The surface of dUTPase covered by this 82-residue minibinder was a helical face bearing aromatic and charged side chains, together with a neighboring loop rich in aromatics. All structures and binding outcomes described here were computed, and none was measured.

Target sequence: MNLKKLFELQRQLDERIEQEHPRQDGEDRLEKKILALAVEVGELANETRCFKFWSVKPPSEQAVILEEYADVLRFGLSIGLDILDEMYLDFFPFHWDNITRQFIEIFARIGELGFVIKTGGKRWIKYEYEQLMRLIFGLAPLLGFTWEQVMDAYLRKNAINYERQDSGVY

Starting binder: MIDVESVTLEDFERIAEEEDNPILKKIVKNFRYLAKNGGDEEIMASLIKKVGEALKEGDTDKLLDLLSELDYEVYIAHQSNQ

In silico complex, binder last:
Amino acid sequence: MNLKKLFELQRQLDERIEQEHPRQDGEDRLEKKILALAVEVGELANETRCFKFWSVKPPSEQAVILEEYADVLRFGLSIGLDILDEMYLDFFPFHWDNITRQFIEIFARIGELGFVIKTGGKRWIKYEYEQLMRLIFGLAPLLGFTWEQVMDAYLRKNAINYERQDSGVY
Amino acid sequence: MIDVESVTLEDFERIAEEEDNPILKKIVKNFRYLAKNGGDEEIMASLIKKVGEALKEGDTDKLLDLLSELDYEVYIAHQSNQ
Repeated sequence: MNLKKLFELQRQLDERIEQEHPRQDGEDRLEKKILALAVEVGELANETRCFKFWSVKPPSEQAVILEEYADVLRFGLSIGLDILDEMYLDFFPFHWDNITRQFIEIFARIGELGFVIKTGGKRWIKYEYEQLMRLIFGLAPLLGFTWEQVMDAYLRKNAINYERQDSGVY
Repeated sequence: MIDVESVTLEDFERIAEEEDNPILKKIVKNFRYLAKNGGDEEIMASLIKKVGEALKEGDTDKLLDLLSELDYEVYIAHQSNQ
């Protein structure tokens, strides 16, 4: 997986969003992105239904789950663009034993990141971001996705935004 | 005062609670996992000394580097138990 390419693609998307939705004076979008990431992780968990021991309903179709995963990845990369000086991460994907534990650990790291962006130094913020992203990337194989599938889904979402921009729809 | 040659995980546990040090708390959590899940004893002993040195020097960046190193060891131990 080419993280440098992913960050570059995300930078282009974020720049288009900024042009279409210029930030207001004093607006802190980093906190909003962290909250948006938490919401998207929750939506992804809902599609897996991994925690619903009271229901026999099966998980959503893999295509739906993959679409939600791509949304999670998009916000994760966008946060990185706000906090990293270099688009280099010193980590490896990691997953725990099961999907439910993985989601719990991801939520815990989102909380840690949200805390340290206000109180931590740059090195500590980078550490918490790396821990979060290793879990997000590690979630993909745990859900049954290859990196090729993830990349294709991510590119599809990016292409939709480019097509909208290029066609002059807005 | 930390004696690097004799420092133990129990010392880190005590210091982490007494000083409310969240980085050291994470370091302790990783050491506990490794002790319980087959972490390499020689690597853990070496890392214990290095954490003691970083604490003595007040070097937070070094503590974060060591924490990252411990995160990797947790990954290796976890994969070995799969």

At the start, the binder's helix 2 placed Pro22 and Ile23 against target Trp124, while its Lys26 formed salt bridges with target Glu112 and Glu128. Helix 4 ran from target Arg123 past Tyr127 to the loop carrying Phe92, Phe94 and Trp96. Each round altered the best design so far, called the reference, and was compared with it. All replacements were in the binder.

Round 1 tested p.Leu64Ala, which came out far behind in the prediction. Leu64, in helix 4, had rested against target Arg123, Trp124 and Tyr127. Alanine gave no reliable model of the complex, probably because a methyl group could not fill the space among those large side chains.

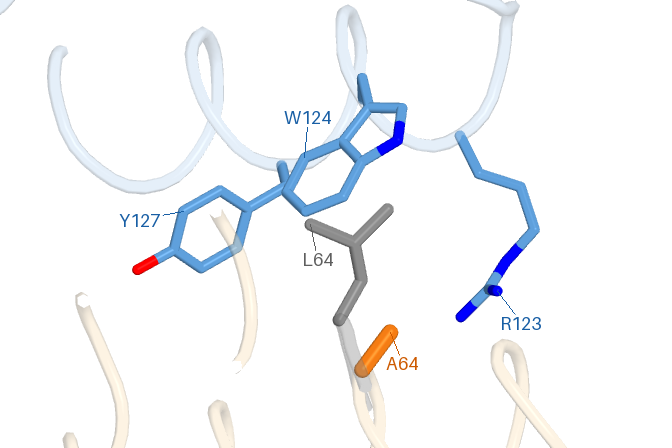
The p.Leu64Ala site beside target Arg123, Trp124 and Tyr127, with the old side chain in gray, the new one in orange and target residues in blue. Throughout, dashed lines are the polar contacts of just the one model drawn; the text follows the consensus of the predictions, so the two can differ.

In round 2, p.Asp71Ser was computed to be unfavorable. Asp71, further along helix 4, had hydrogen-bonded to target Tyr127 and Gln131 and lain against the tyrosine. The variant's placement was uncertain, but the shorter serine may have supplied less of that contact.

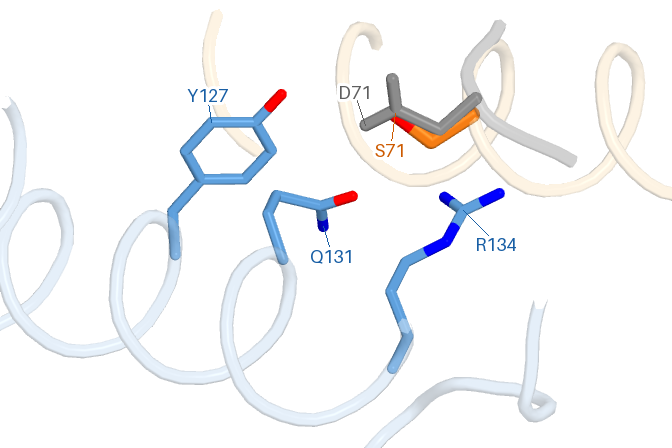
Replacement p.Asp71Ser with target Tyr127, Gln131 and Arg134.

Round 3 combined p.Tyr33Ala and p.Gln82Tyr, and the pair came out behind in the prediction. Shortening Tyr33 in helix 2 removed its contact with target Trp96. At the binder's tail, tyrosine lay against target Asp97, which glutamine had only grazed, while binder His78 lost its hydrogen bonds to Asp97 and the His95 backbone. The cost could not be assigned to either replacement alone.

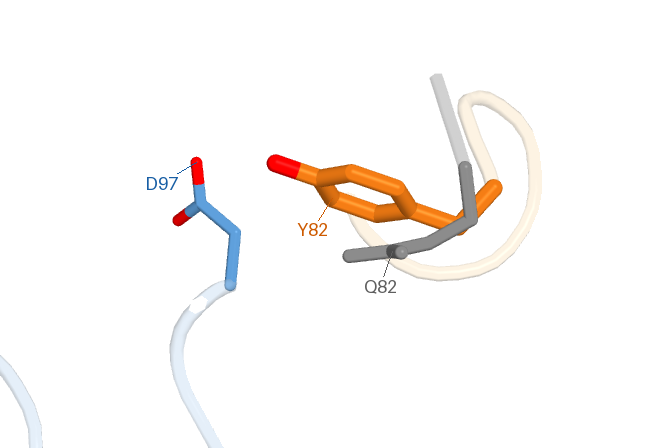
Replacement p.Gln82Tyr next to target Asp97.

With p.Leu64Trp in round 4, the prediction stayed about level. Tryptophan kept leucine's partners, target Arg123, Trp124 and Tyr127, so the site seemed to have room for a large ring. Binder Lys26 settled against Trp124 and Tyr127 but lost its salt bridge to Glu112, and binder Lys29 approached the similarly charged target Arg109. Binder Tyr33 and Tyr75 also lost contact with target Trp96 and Phe94, respectively.

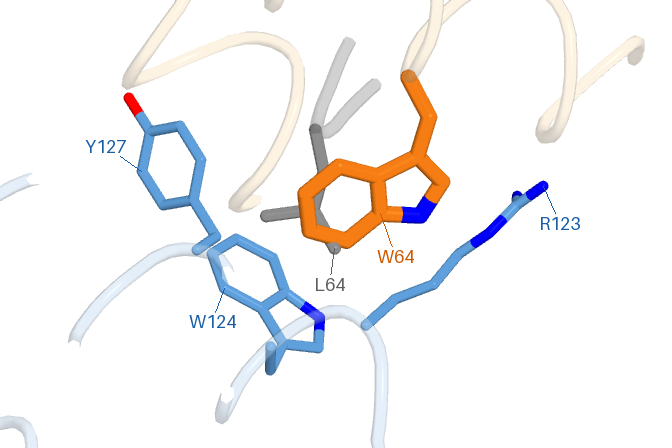
Replacement p.Leu64Trp among target Arg123, Trp124 and Tyr127.

Round 5 introduced p.Leu67Lys, computed to be strongly unfavorable. Leu67, in helix 4, had leaned on target Tyr127, and with lysine no dependable binding arrangement emerged. A charged group was presumably a poor substitute for hydrocarbon against that ring.

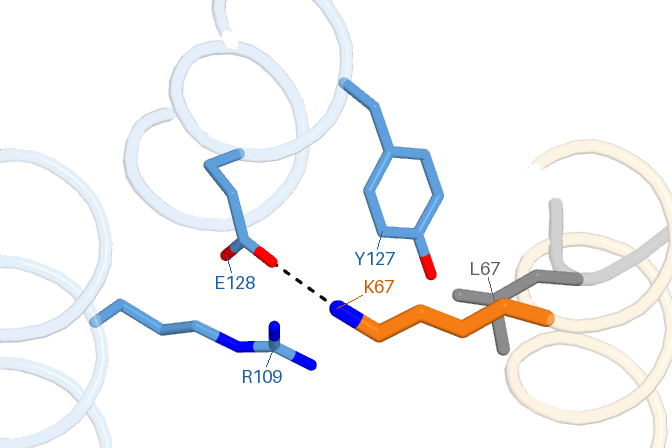
Replacement p.Leu67Lys with target Arg109, Tyr127 and Glu128.

In round 6, p.Asp71Ser together with p.His78Ile finished roughly even in the prediction. Ser71 kept the hydrogen bond to target Tyr127 but not the one to Gln131. Ile78, near the end of helix 4, retained histidine's packing on target Phe94 and Trp96 without its hydrogen bonds. Binder Tyr75 traded target Phe92 for Arg134, and binder Gln82 reached Trp96 and the Asp97 backbone. Since serine alone had been unfavorable, isoleucine appeared to compensate. The starting design remained the reference.

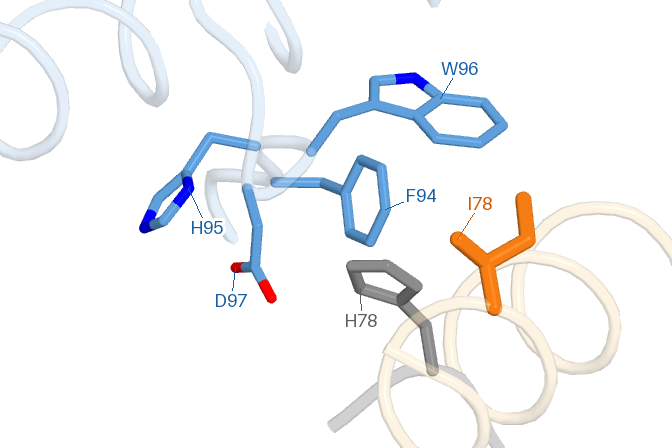
Replacement p.His78Ile beside target Phe94, His95, Trp96 and Asp97.

Round 7 paired p.Leu64Ser with p.Tyr72Lys and came out far behind in the prediction, with no trustworthy complex. Serine put a small polar group where leucine had met target Trp124 and its neighbors, and lysine replaced a helix 4 ring that had touched target Phe92. The first change resembled round 1, but the two effects were not separated.

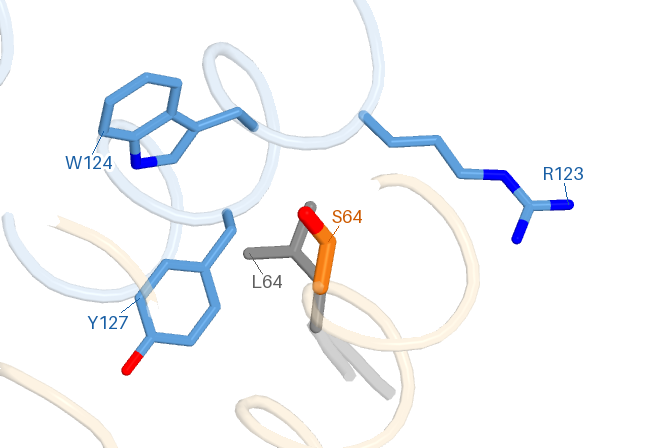
Replacement p.Leu64Ser with target Arg123, Trp124 and Tyr127.

For p.Leu67Phe in round 8, the computed effect was strongly unfavorable. Leucine's contact with target Tyr127 gave way to an uncertain placement. Hydrophobicity alone was apparently insufficient here, perhaps because the rigid ring needed more room.

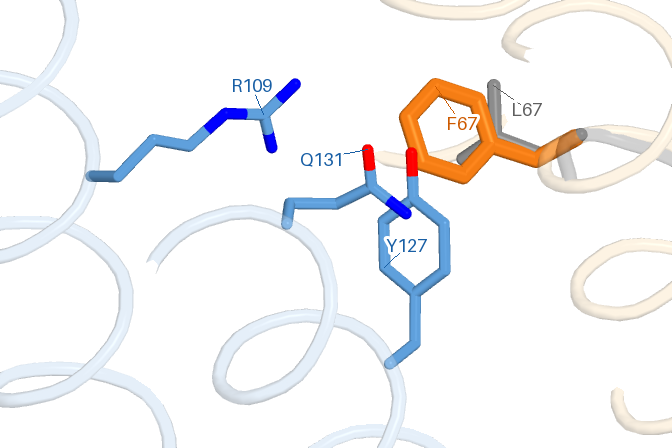
Replacement p.Leu67Phe, overlaid on the reference's pose, with target Arg109, Tyr127 and Gln131.

Round 9 brought p.Leu64Val and p.Ser68Phe, which together came out behind in the prediction. Ser68, a helical turn beyond Leu64, had only brushed target Arg123 and Tyr127. Valine may have fallen short of leucine's partners, or phenylalanine may have crowded the interface; the model was too uncertain to say.

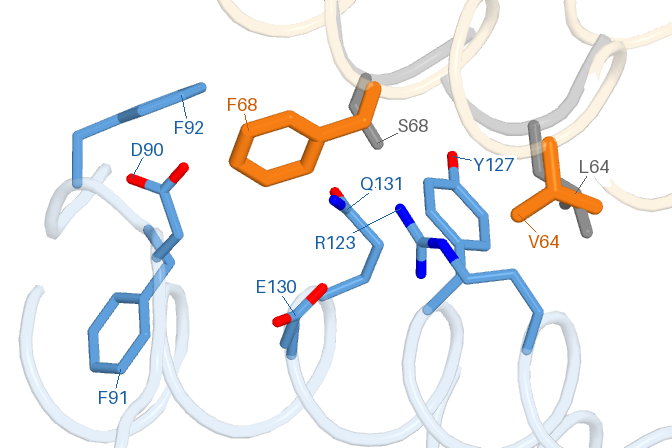
Replacements p.Leu64Val and p.Ser68Phe with nearby target residues, including Phe92, Arg123, Tyr127 and Gln131.

In round 10, p.Asp71Tyr was computed to be unfavorable, and the binder found no convincing position. Tyrosine can form hydrogen bonds, but its hydroxyl sits much further out than aspartate's carboxylate and probably could not reproduce the bonds to target Tyr127 and Gln131.

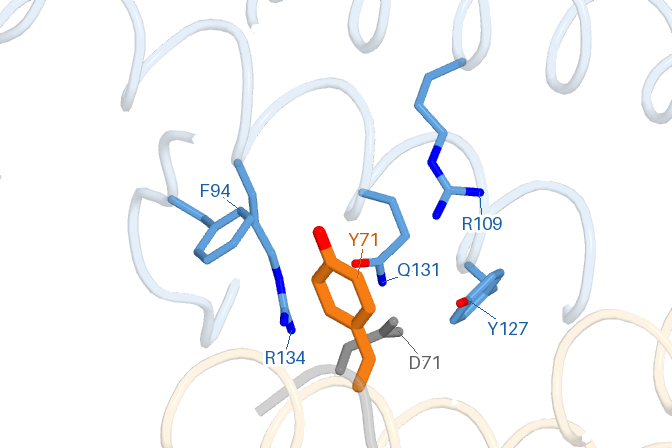
Replacement p.Asp71Tyr with nearby target residues, including Tyr127, Gln131 and Arg134.

Round 11 tried p.Leu67Ile, which fell far behind in the prediction and gave no reliable complex. Isoleucine matches leucine in size but branches closer to the backbone. That suggested a strict shape requirement beside target Tyr127, although the contacts could not explain so large a loss.

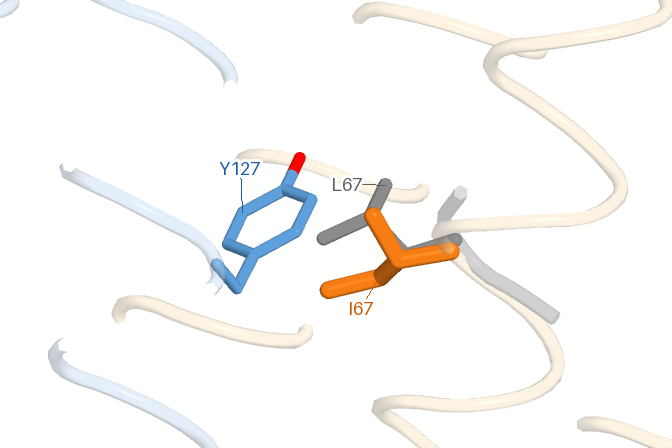
Replacement p.Leu67Ile beside target Tyr127.

The round 12 replacement, p.Leu67Arg, was computed to be strongly unfavorable. Arginine can stack on aromatic rings, yet no credible arrangement replaced leucine's contact with target Tyr127. Charged, aromatic and beta-branched substitutes had all fared badly, pointing to leucine's particular fit.

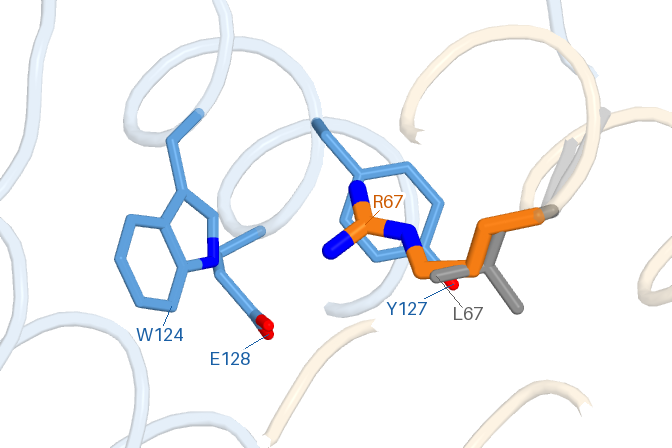
Replacement p.Leu67Arg, overlaid on the reference's pose, with target Trp124, Tyr127 and Glu128.

In round 13, p.Leu64Phe left the prediction essentially unchanged. Like leucine, phenylalanine nestled against target Arg123, Trp124 and Tyr127. Helix 2, however, lost the contacts of Ile23 with target Trp124, Lys26 with Glu112, and Tyr33 with Trp96. As with tryptophan, extra bulk was tolerated without being rewarded.

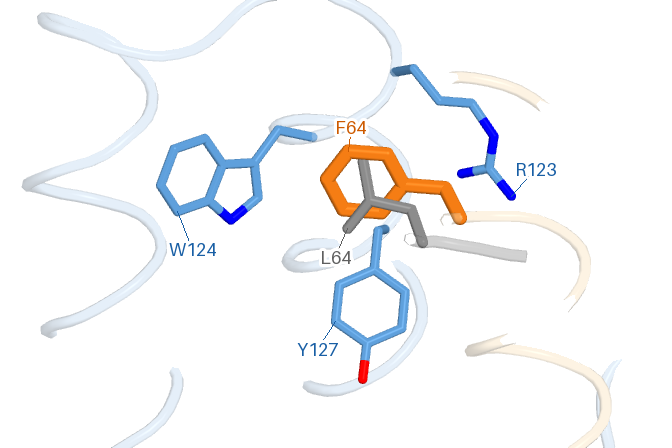
Replacement p.Leu64Phe among target Arg123, Trp124 and Tyr127.

Round 14 tested p.Leu64Gln, and it came out far behind in the prediction, without a dependable placement. Glutamine is close to leucine in size but ends in a polar amide. The patch around target Trp124 therefore seemed to need hydrophobic character as well as volume.

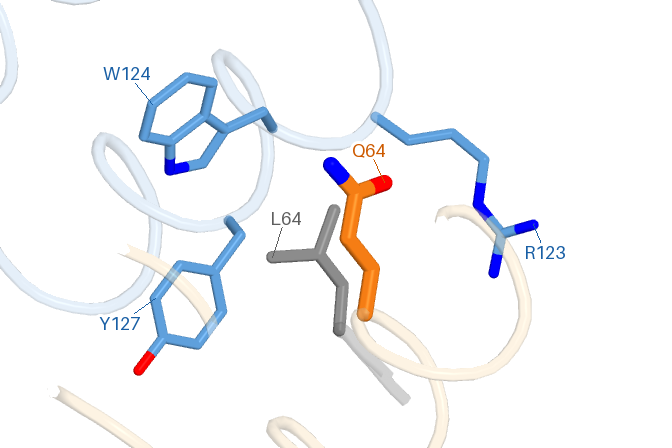
Replacement p.Leu64Gln with target Arg123, Trp124 and Tyr127.

Round 15 took p.His78Ile alone, and it was computed to be favorable. Isoleucine gave up histidine's hydrogen bonds to target Asp97 and the His95 backbone but stayed against Phe94 and Trp96, suggesting that nonpolar packing suited those rings better. Binder Tyr75 gained a hydrogen bond to target Gln131 and contact with Arg134, and binder Gln79 reached Phe94. The link from binder Tyr33 to Trp96 disappeared and seemed dispensable. This design became the reference.

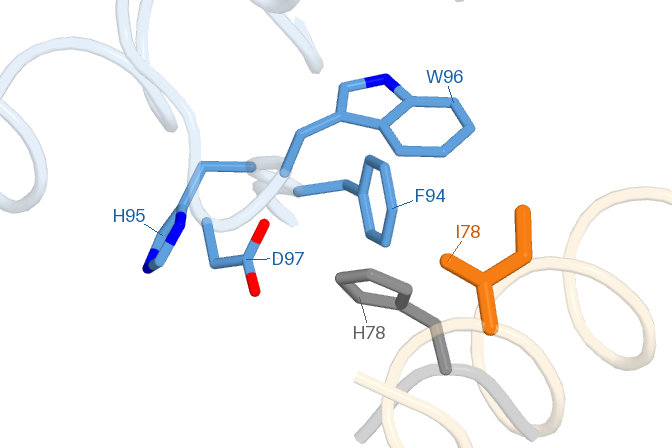
Replacement p.His78Ile with target Phe94, His95, Trp96 and Asp97.

Round 16 added p.Pro22Leu and p.Tyr72Asp, which came out far ahead in the prediction. Proline had touched target Trp124, and the longer leucine reached Phe115 as well. Asp72 stayed against target Phe92 and formed a salt bridge with Arg134, which tyrosine could not do. Either or both could have driven the gain. Binder Ser68 also settled against target Tyr127, while the new links from Tyr75 to Gln131 and Gln79 to Phe94 were lost. Both replacements joined Ile78 in the reference.

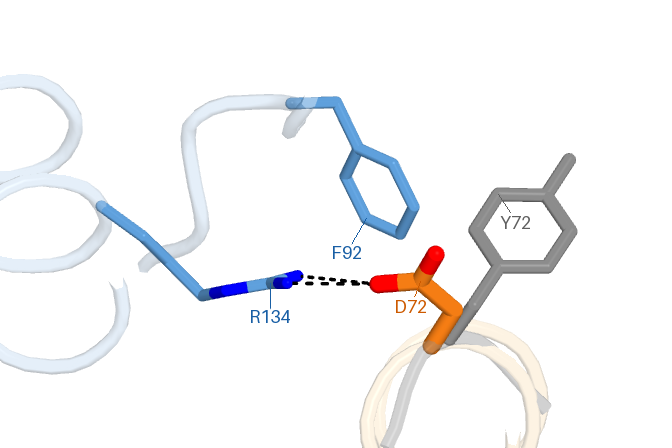
Replacement p.Tyr72Asp with target Phe92 and Arg134.

In round 17, p.Asp71Thr was computed to be favorable and was kept. In this reference, aspartate had hydrogen-bonded to target Tyr127 and lain against both it and Gln131. Threonine preserved the bond and packing with Tyr127 but let go of Gln131. Binder Tyr75 gained target Leu135, Lys26 no longer sat close to the positive target Arg109, and Leu64 lost touch with Tyr127. Threonine may have offered a compact hydroxyl with more packing surface than serine, though serine had been tested in different backgrounds.

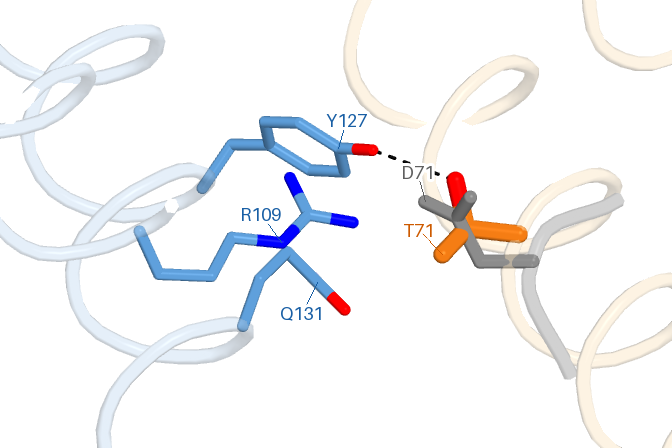
Replacement p.Asp71Thr with target Arg109, Tyr127 and Gln131.

The best design overall thus carried p.Pro22Leu, p.Asp71Thr, p.Tyr72Asp and p.His78Ile. It came out far ahead of the start in the prediction, with a confidently modelled interface.

Final binder: MIDVESVTLEDFERIAEEEDNLILKKIVKNFRYLAKNGGDEEIMASLIKKVGEALKEGDTDKLLDLLSELTDEVYIAIQSNQ

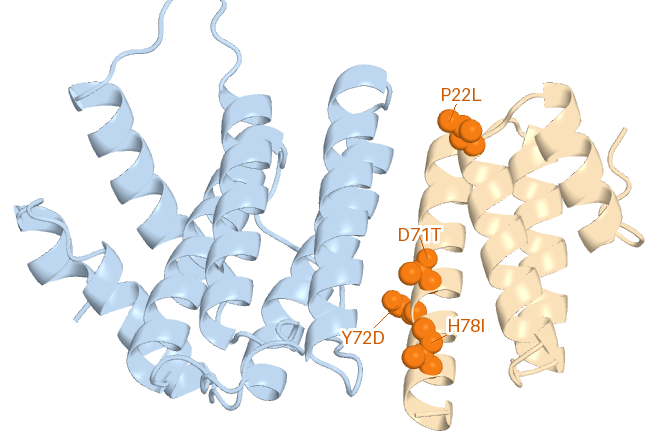
The whole final complex, with the target in pale blue, the binder in pale orange and side chains differing from the start as orange spheres.

For this target, the predictions favored a hydrophobic core around its Trp124 and Tyr127. Binder position 64 needed a sizable nonpolar side chain, with leucine, phenylalanine and tryptophan about equal, while position 67 accepted only leucine among those tried. Position 71 did best with threonine hydrogen-bonded to Tyr127, and position 78 with isoleucine against target Phe94 and Trp96. Leucine at 22, reaching target Phe115, and aspartate at 72, facing target Arg134, were favored as a pair.

Around these, the best model retained the salt bridges from binder Lys26 to target Glu112 and Glu128 and from binder Asp65 to target Arg123, and binder Tyr75 covered target Phe92, Phe94, Arg134 and Leu135, although none of these binder residues was varied. The predictions argued against small or polar residues at 64, serine or tyrosine at 71, and charge, a ring or beta-branching at 67.